The binder covers a mixed surface on a gamma-glutamylcyclotransferase family protein from Paenibacillus. At its center are β-strands carrying two tryptophans, and around them lie a helix, a loop rich in glutamate, and a short turn built around glycine and threonine. The binder is a 91-residue minibinder. All the structures and effects on binding described here come from computation, and none has been measured.

Target sequence: MPRGENPIWVFVYGTLLPGEINHGVLSPHALEWWPGAVRGHLVDVGPYPALVPGTDGRVTGQWVRIAPEGLRPLDELELFRGIEEPNEYERVWIKDLETGRAGWTYVWPDDRGFAVIPGGDWPSYRTARGEAKQVFRPGYLQF

Starting binder sequence: MPRRLSDEEINAAMEALDAELERRGLTDADLLDAIESGEEPALPPSRRYSNVTVFALRVDGRAYAFHLYRSPDGSDPFYIPPEEVDPDALR

The predicted pose of the binder on its target:
């Protein structure tokens, strides 16, 4: 309840999660963390996933309450430039499957032909697929 | 000149929309039905996304264009960030 008048919540499911390579972009702005899930599926882009919203499926992740200034670094990482702009990810308002918690997340509106990640859990999938192939990541997402 | 909403203002607009729908006892689907029936005005569709319905609503004395995305298979809708609009353009 006392999270400020209008807390900013973001659902993270991929490289921003604790233990993932881009977590450090988010953690300076994070105030609290809660497990969560949303409707949809993940696709395997290679070095990172993308959430595709839908009528079925389940994607696990974390809801993070952030300081307001934390949203801009996330937009920059995900290459969300604004409404009707050429965006890599779209920032959308979505709700948790169980709690109804509402907030922002970053999605692809469609799968762009990439393969579905079984189970909808990026850290488990990445680990099972092989961490050795993720040891080096070119500079696109290494800020 | 048009004023870009801050991240706080964008977040507050979405919270206010959710609260307003709850007060009315309406779902996002009910709102879409009202737009399609002509009970609520529609705005021009998204230039970029064919699956986005754009509608205006006055919330807390300010007018916003809300962008409601629904996948072609009729999945639960979600929103991309709103924009502030001129109330007189909503007439």
């Amino acid at each position: 309840m006392p999270r400020g008048e209008n807390p900013i919540w973001v659902f993270v499911y991929g490289t921003l999660l604790p233990g993932e390579i881009n977590h450090g972009v988010l953690s300076p702005h994070a105030l609290e963390w809660w497990p969560g899930a949303v409707r949809g599926h993940l696709v395997d882009v290679g070095p990172y996933p993308a959430l595709v919203p839908g009528t079925d499926g389940r994607v696990t992740g974390q809801w993070v309450r952030i300081a307001p200034e934390g949203l801009r670094p996330l937009d920059e990482l995900e290459l969300f430039r604004g409404i009707e702009e050429p965006n890599e990810y779209e920032r959308v308002w979505i709700k948790d499957l169980e709690t109804g918690r509402a907030g922002w997340t970053y999605v692809w509106p469609d799968d762009r032909g990439f393969a579905v990640i079984p189970g909808g859990d990026w850290p488990s999938y990445r680990t099972a697929r092989g961490e050795a192939k993720q040891v080096f990541r070119p500079g696109y997402l290494q800020f | 000149m048009p004023r870009r909403l801050s991240d706080e203002e964008i977040n507050a607009a979405m919270e206010a929309l959710d609260a307003e729908l709850e007060r009315r006892g309406l779902t996002d689907a009910d709102l879409l039905d009202a737009i399609e029936s002509g009970e609520e005005p529609a705005l021009p569709p998204s230039r970029r996304y064919s699956n986005v319905t754009v509608f205006a609503l006055r919330v807390d004395g300010r007018a916003y264009a809300f962008h409601l995305y629904r996948s072609p298979d009729g999945s639960d809708p979600f929103y991309i960030p709103p924009e502030e609009v001129d109330p007189d353009a909503l007439r």

At the start, the binder's first helix lies across target Trp93 and Trp104, and its third strand pairs with the backbone of Trp93. Binder residues 46 to 49 meet the acidic stretch from target Glu84 to Glu90. Each step mutates the current lead, the best design up to that point.

## Step 1: D7F, R48Y and E83F

Binder Asp7, in the first helix, touches target Leu71 and forms a salt bridge with Arg91, close to the like-charged Asp75. In the binder's loops, Arg48 lies along target Glu84 to Pro86, making hydrogen bonds, and Glu83 rests on target Ile83. As far as predicted binding goes, the three mutations together are neutral and are not kept.

Phe7 meets target Leu71 and Arg72, Tyr48 stays beside Glu84 and Glu85 without the hydrogen bonds, and Phe83 still touches Ile83. New nonpolar contact may offset the lost polar interactions, but the individual effects cannot be separated.

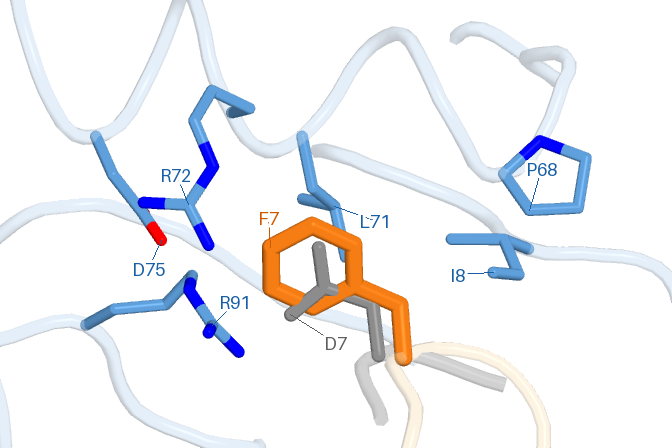
D7F beside target Leu71, Arg72, Asp75 and Arg91, with the old side chain gray, the new one orange and target residues blue. Dashes in these pictures mark polar contacts in a single prediction; the text goes by what most predictions agree on, which may be fewer bonds.

## Step 2: F78W

Binder Phe78, in the third strand, sits against target Pro53 and Val92. If F78W is introduced, binding is expected to stay about the same, so the current lead stands.

The indole keeps the same partners, suggesting that the site has room for a larger ring but gains little from it.

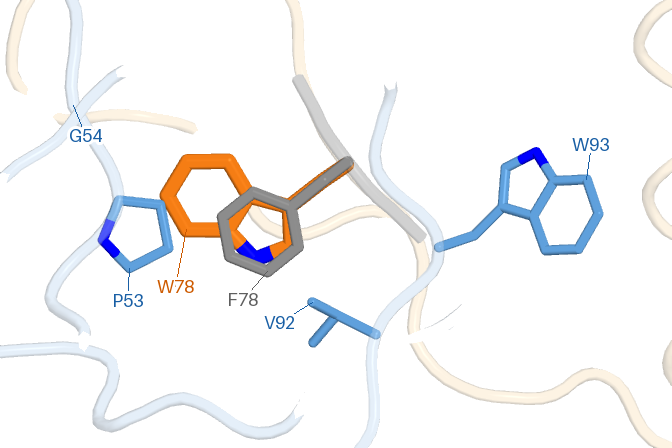
F78W with target Pro53, Gly54, Val92 and Trp93.

## Step 3: I80G

Binder Ile80, in the loop just past the third strand, leans on target Ile83. The I80G variant's predicted affinity increases greatly, and it becomes the current lead.

Gly80 only grazes target Ile83, Arg91, Val92 and Trp104. Elsewhere, binder Arg48 gains a salt bridge to target Glu90, binder Tyr49 reaches Pro109 and binder His67 reaches Glu84, although Arg48 and Tyr69 give up hydrogen bonds. Perhaps removing a branched side chain, or freeing the backbone, lets the surrounding interface settle better.

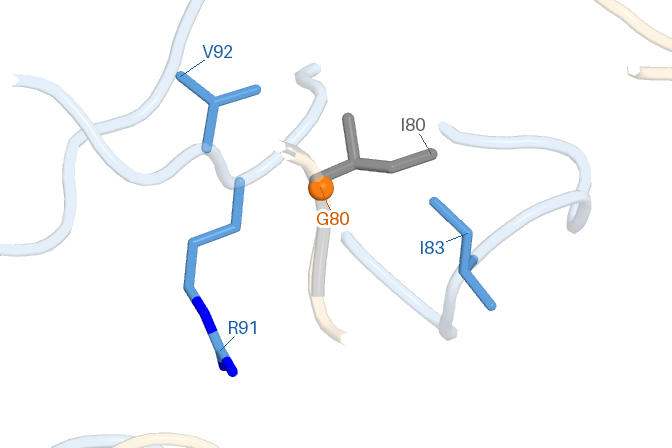
I80G with target Ile83, Arg91 and Val92.

## Step 4: D73S

Binder Asp73, in a loop, lies against target Gly54 and Thr55 and hydrogen-bonds to the threonine's backbone and side chain. In the D73S variant, modelled recognition of the target is about equal to that of the current lead, which keeps its aspartate.

Serine makes only a glancing contact with Thr55. The lost bonds may be worth little because water can replace them.

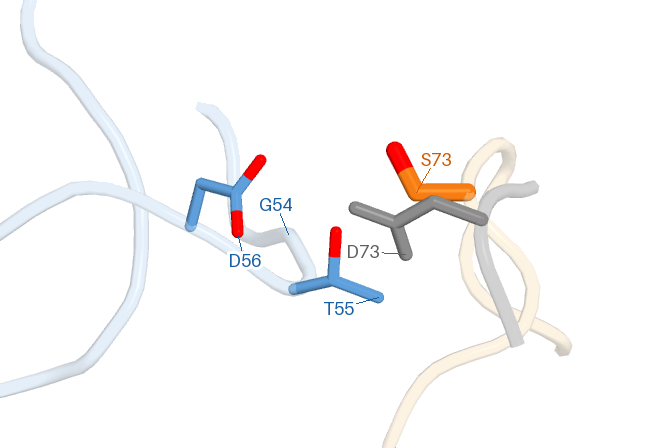
D73S with target Gly54, Thr55 and Asp56.

## Step 5: E15R

Binder Glu15, in the first helix, lies against target Trp93. Set side by side, the E15R variant and the current lead are predicted to bind about equally, and the mutation is dropped.

Arginine keeps the Trp93 contact and extends to target Asn6 and Pro7, while nearby helix residues gain hydrogen bonds to Asn6. Since either charge is tolerated, the contact probably relies on the aliphatic stem that both side chains share.

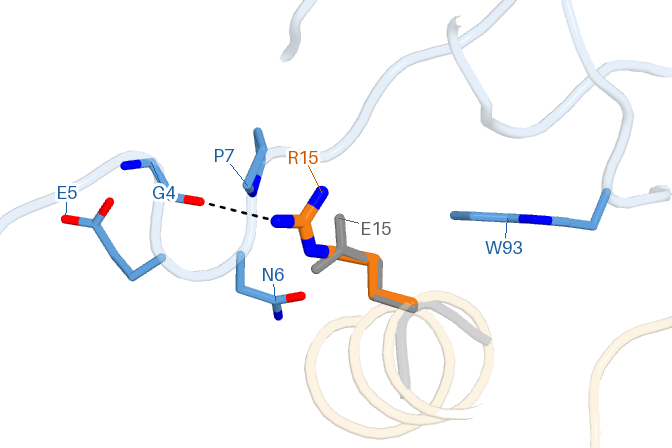
E15R with target Asn6, Pro7 and Trp93.

## Step 6: R48P, H67D and E83M

Binder Arg48 now touches target Glu84 and Glu85 and pairs with Glu90. Binder His67, in the second strand, contacts target Ile83 and Glu84, and binder Glu83 also meets Ile83. For computed binding, this combination is detrimental and is discarded.

Pro48 and Asp67 make no lasting contact, Met83 stays on Ile83, and binder Ser46 and Arg47 lose their hydrogen bonds to target Glu84. Removing a positive charge and adding a negative one beside the acidic loop is a plausible cause, though no single mutation can be blamed.

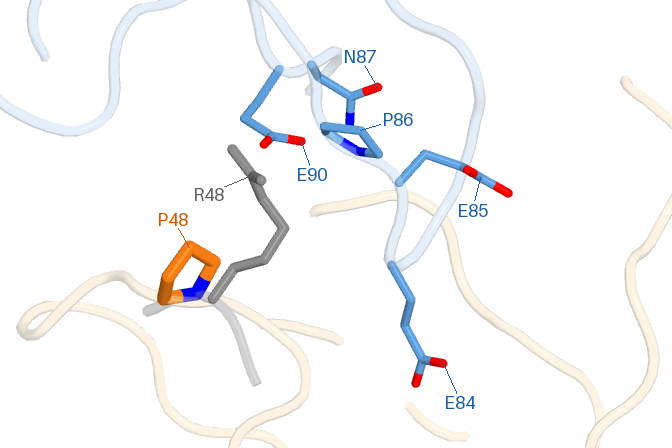
R48P with target Glu84, Glu85, Pro86 and Glu90.

## Step 7: D7W

In the current lead, binder Asp7 touches target Leu71 and remains near Asp75. With D7W introduced, binding is predicted to weaken sharply, so aspartate stays.

Tryptophan reaches target Ile8, Pro68 and Leu71, but binder Asn11 loses contact with Ile8, and binder Asp28 loses a salt bridge to Lys95. Phenylalanine was tolerated here in step 1, albeit with other mutations, so the trouble may be that the bulkier indole displaces the helix.

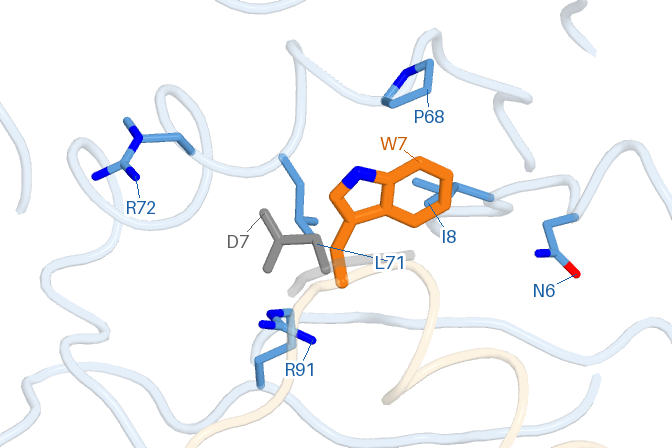
D7W with target Ile8, Pro68, Leu71 and Arg91.

## Step 8: S75A

Binder Ser75, in a loop, rests against target Thr55. The S75A variant's computed affinity is maintained, and the current lead is unchanged.

Alanine touches both Gly54 and Thr55, so a small side chain seems sufficient here, with or without a hydroxyl.

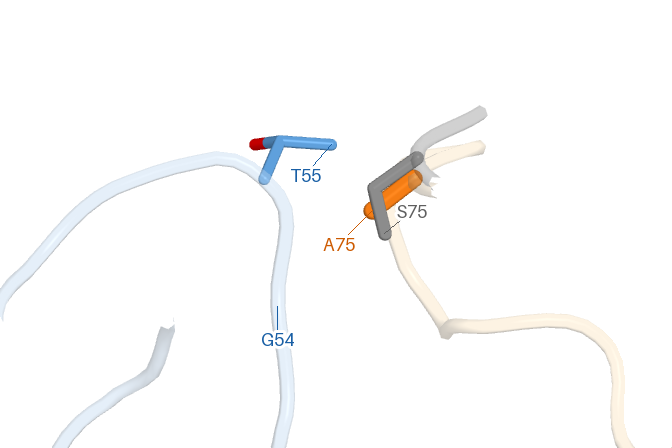
S75A with target Gly54 and Thr55.

## Step 9: H67N

Binder His67, which contacts target Ile83 and Glu84, now changes alone. In the H67N variant, predicted recognition is far poorer than in the current lead, and histidine is retained.

Asparagine keeps Ile83 but no longer reaches Glu84. Hydrogen bonds from binder Arg47 to target Glu84 and from binder Tyr49 to target Glu90 also disappear. Histidine, being larger and able to carry positive charge, may help hold the acidic loop against the binder, which would also fit the loss of contact with aspartate in step 6.

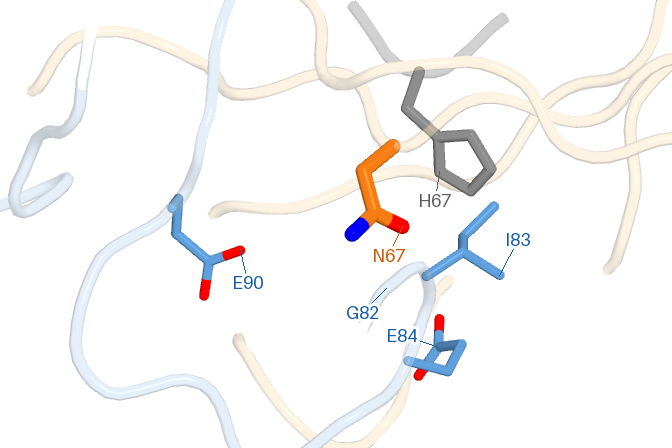
H67N with target Ile83, Glu84 and Glu90.

## Step 10: P77L

Binder Pro77, in the third strand, has no persistent contact with the target. In terms of modelled binding, P77L is beneficial, and it joins the current lead.

Leucine does not engage the target either. However, binder Tyr69 gains a hydrogen bond to target Glu90 and binder Pro72 meets Asp110, while other contacts lapse, including that of binder Asp28 with target Lys95. The effect is presumably indirect: proline restricts the backbone and lacks an amide hydrogen, so leucine may suit the strand better.

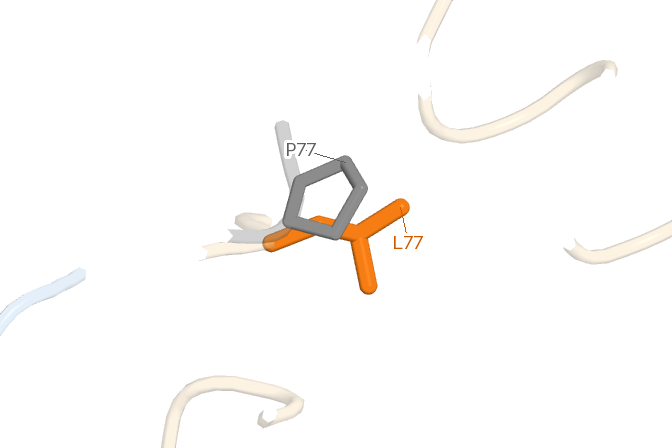
P77L, with no target residue near enough to be drawn.

## Step 11: L57K

Binder Leu57, in the first strand, has no regular partner on the target. If L57K is introduced, predicted binding stays about the same, and the current lead stands.

Lysine likewise stays clear of the target. Binder Ser71 picks up a contact with target Pro53, with no evident benefit.

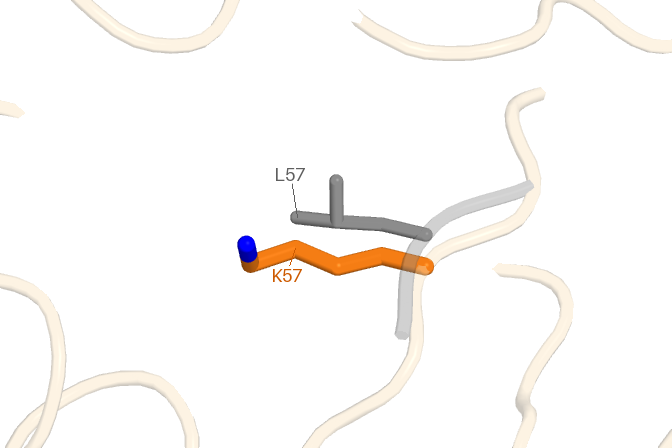
L57K, with no target residue within drawing range.

## Step 12: A16Y

Binder Ala16, in the first helix, just brushes target Arg3. The A16Y variant's predicted affinity falls steeply, and the mutation is rejected.

Tyrosine finds no stable partner on the target, and elsewhere the binder actually adds contacts to Glu84 and Thr55. The contacts do not explain this loss.

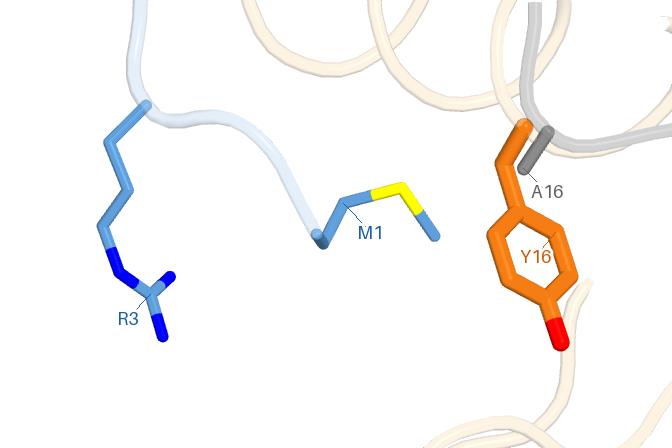
A16Y with target Met1 and Arg3.

## Step 13: M14I

Binder Met14, in the first helix, nestles against target Trp93 and Trp104. In the M14I variant, computed recognition is much poorer than in the current lead, so methionine stays.

Isoleucine touches the same tryptophans, so the difference probably lies in the quality of fit. Flexible methionine can mold itself to the rings and offer them a polarizable sulfur, whereas β-branched isoleucine is shorter, stiffer and less suited to a helix.

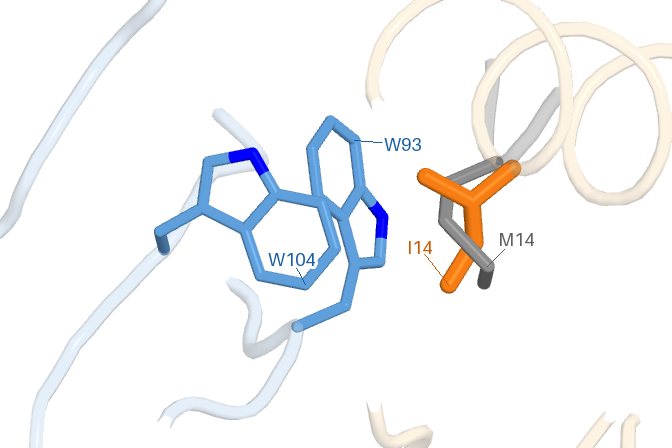
M14I with target Trp93 and Trp104.

## Step 14: I10A

Binder Ile10, a helical turn before Met14, contacts target Trp104. Against the current lead, the I10A variant is expected to bind about the same, so it does not take over.

Alanine scarcely reaches Trp104, while the salt bridge from binder Asp7 to target Arg91 returns. The polar gain may balance the lost hydrophobic contact.

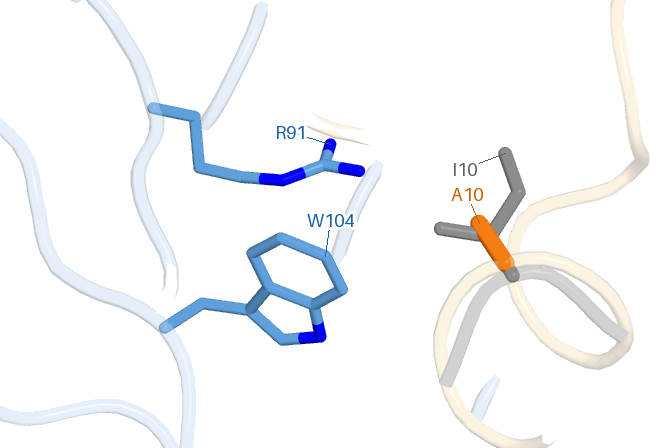
I10A with target Arg91 and Trp104.

## Step 15: I10A, E40L and L57K

Of these binder positions, only Ile10 has a consistent target partner, Trp104. Glu40 lies in a loop and Leu57 in the first strand. As far as predicted binding goes, the combination is beneficial, and all three mutations enter the current lead.

Ala10 again only skims Trp104, and neither Leu40 nor Lys57 engages the target. Binder Asp7 pairs with target Arg91, and binder Arg4 gains a hydrogen bond to the backbone of target Ile83. I10A and L57K were each neutral alone, which points to E40L or to a joint effect, but E40L is not tested by itself.

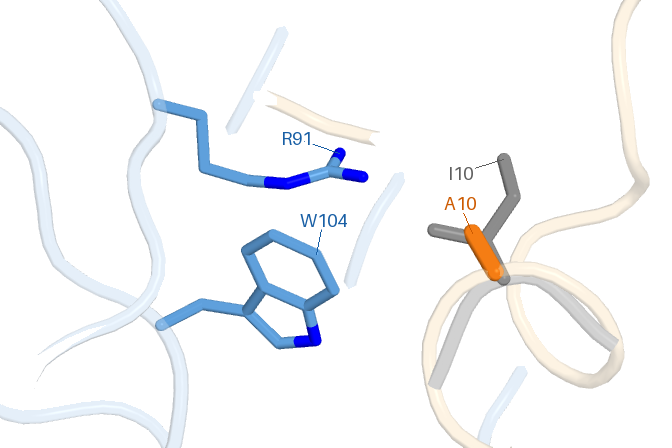
I10A, one of this step's mutations, with target Arg91 and Trp104.

## Step 16: N11D

Binder Asn11, in the first helix, touches target Ile8 and Trp93 and hydrogen-bonds to Trp104 and the backbone of Pro7. If N11D is introduced, binding is predicted to change little, and asparagine stays.

Aspartate can still accept the bond from Trp104 and keeps the Ile8 and Trp93 contacts, but it cannot donate to the Pro7 carbonyl. That bond appears dispensable.

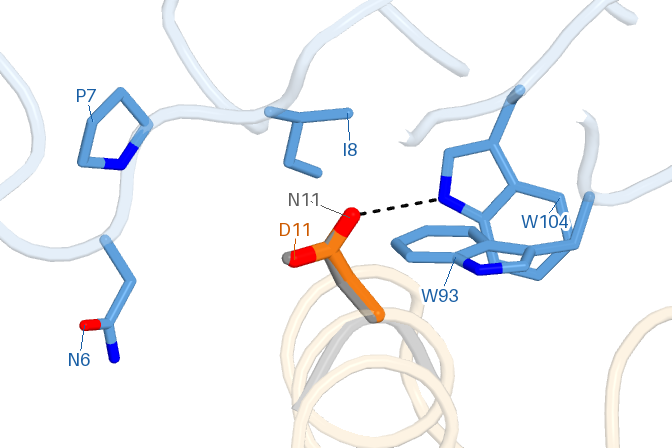
N11D with target Pro7, Ile8, Trp93 and Trp104.

## Step 17: H67R

Binder His67 still sits against target Ile83 and Glu84. The H67R variant's modelled affinity is maintained, and the current lead keeps histidine.

Arginine preserves both contacts and adds a salt bridge to Glu84, while binder Arg4 loses its hold on target Ile83 and Glu85, perhaps cancelling the gain. Taken with asparagine and aspartate, this suggests that reaching Glu84 is what matters at this position.

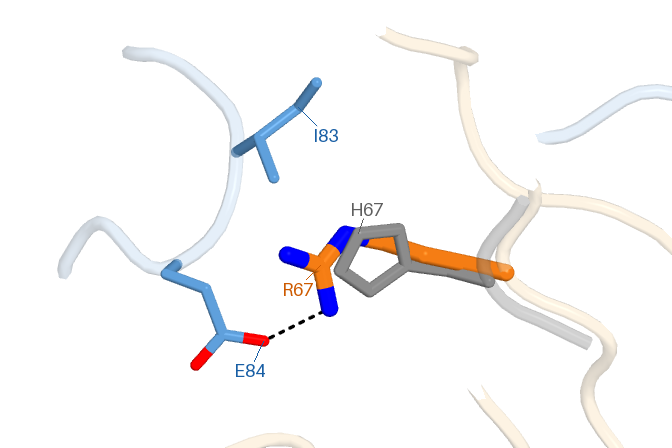
H67R with target Ile83 and Glu84.

## The best design

The best design overall is the variant from step 15, carrying I10A, E40L, L57K, P77L and I80G. It is predicted to bind far better than the start, and its interface is modelled with confidence. None of the new residues makes substantial contact with the target, so the gains probably come from how the rest of the binder is presented.

Final binder sequence: MPRRLSDEEANAAMEALDAELERRGLTDADLLDAIESGELPALPPSRRYSNVTVFAKRVDGRAYAFHLYRSPDGSDLFYGPPEEVDPDALR

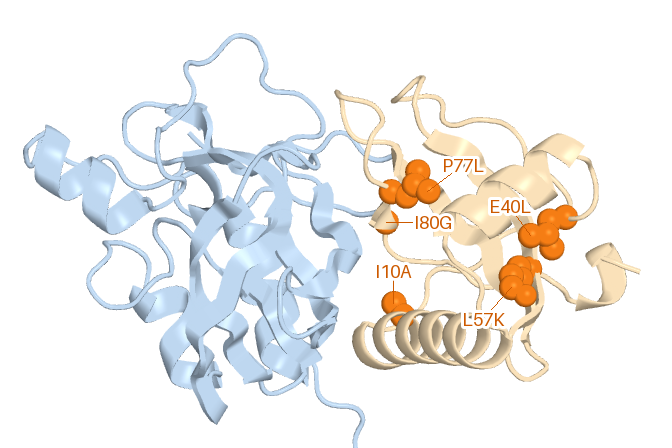
The whole final complex, with the target pale blue, the binder pale orange and side chains that differ from the start as orange spheres.

## What this target wants from a binder

The predictions favor a helix laid over target Trp93 and Trp104, with flexible methionine at binder position 14 and a hydrogen-bond acceptor at 11. Alongside it, binder Tyr79 pairs with the Trp93 backbone, and an aromatic ring at 78 covers target Pro53 and Val92. Binder Asp18 bonds to target Trp93 and Lys95, and binder Pro81 sits among Phe80, Ile83, Arg91 and Trp104, though neither position is varied.

At the target's acidic stretch, the models favor hydrogen-bond donors and positive charge: histidine or arginine at binder position 67 for Glu84, with Arg48, Tyr49 and Tyr69 around Glu90. They also prefer glycine to isoleucine at binder position 80 and leucine to proline at 77, while positions 10, 15, 73 and 75 tolerate the substitutions tried.

The predictions argue against tryptophan at binder position 7, isoleucine at 14, tyrosine at 16 and asparagine at 67, and, more tentatively, against making the binder more negative where it faces the target's glutamates.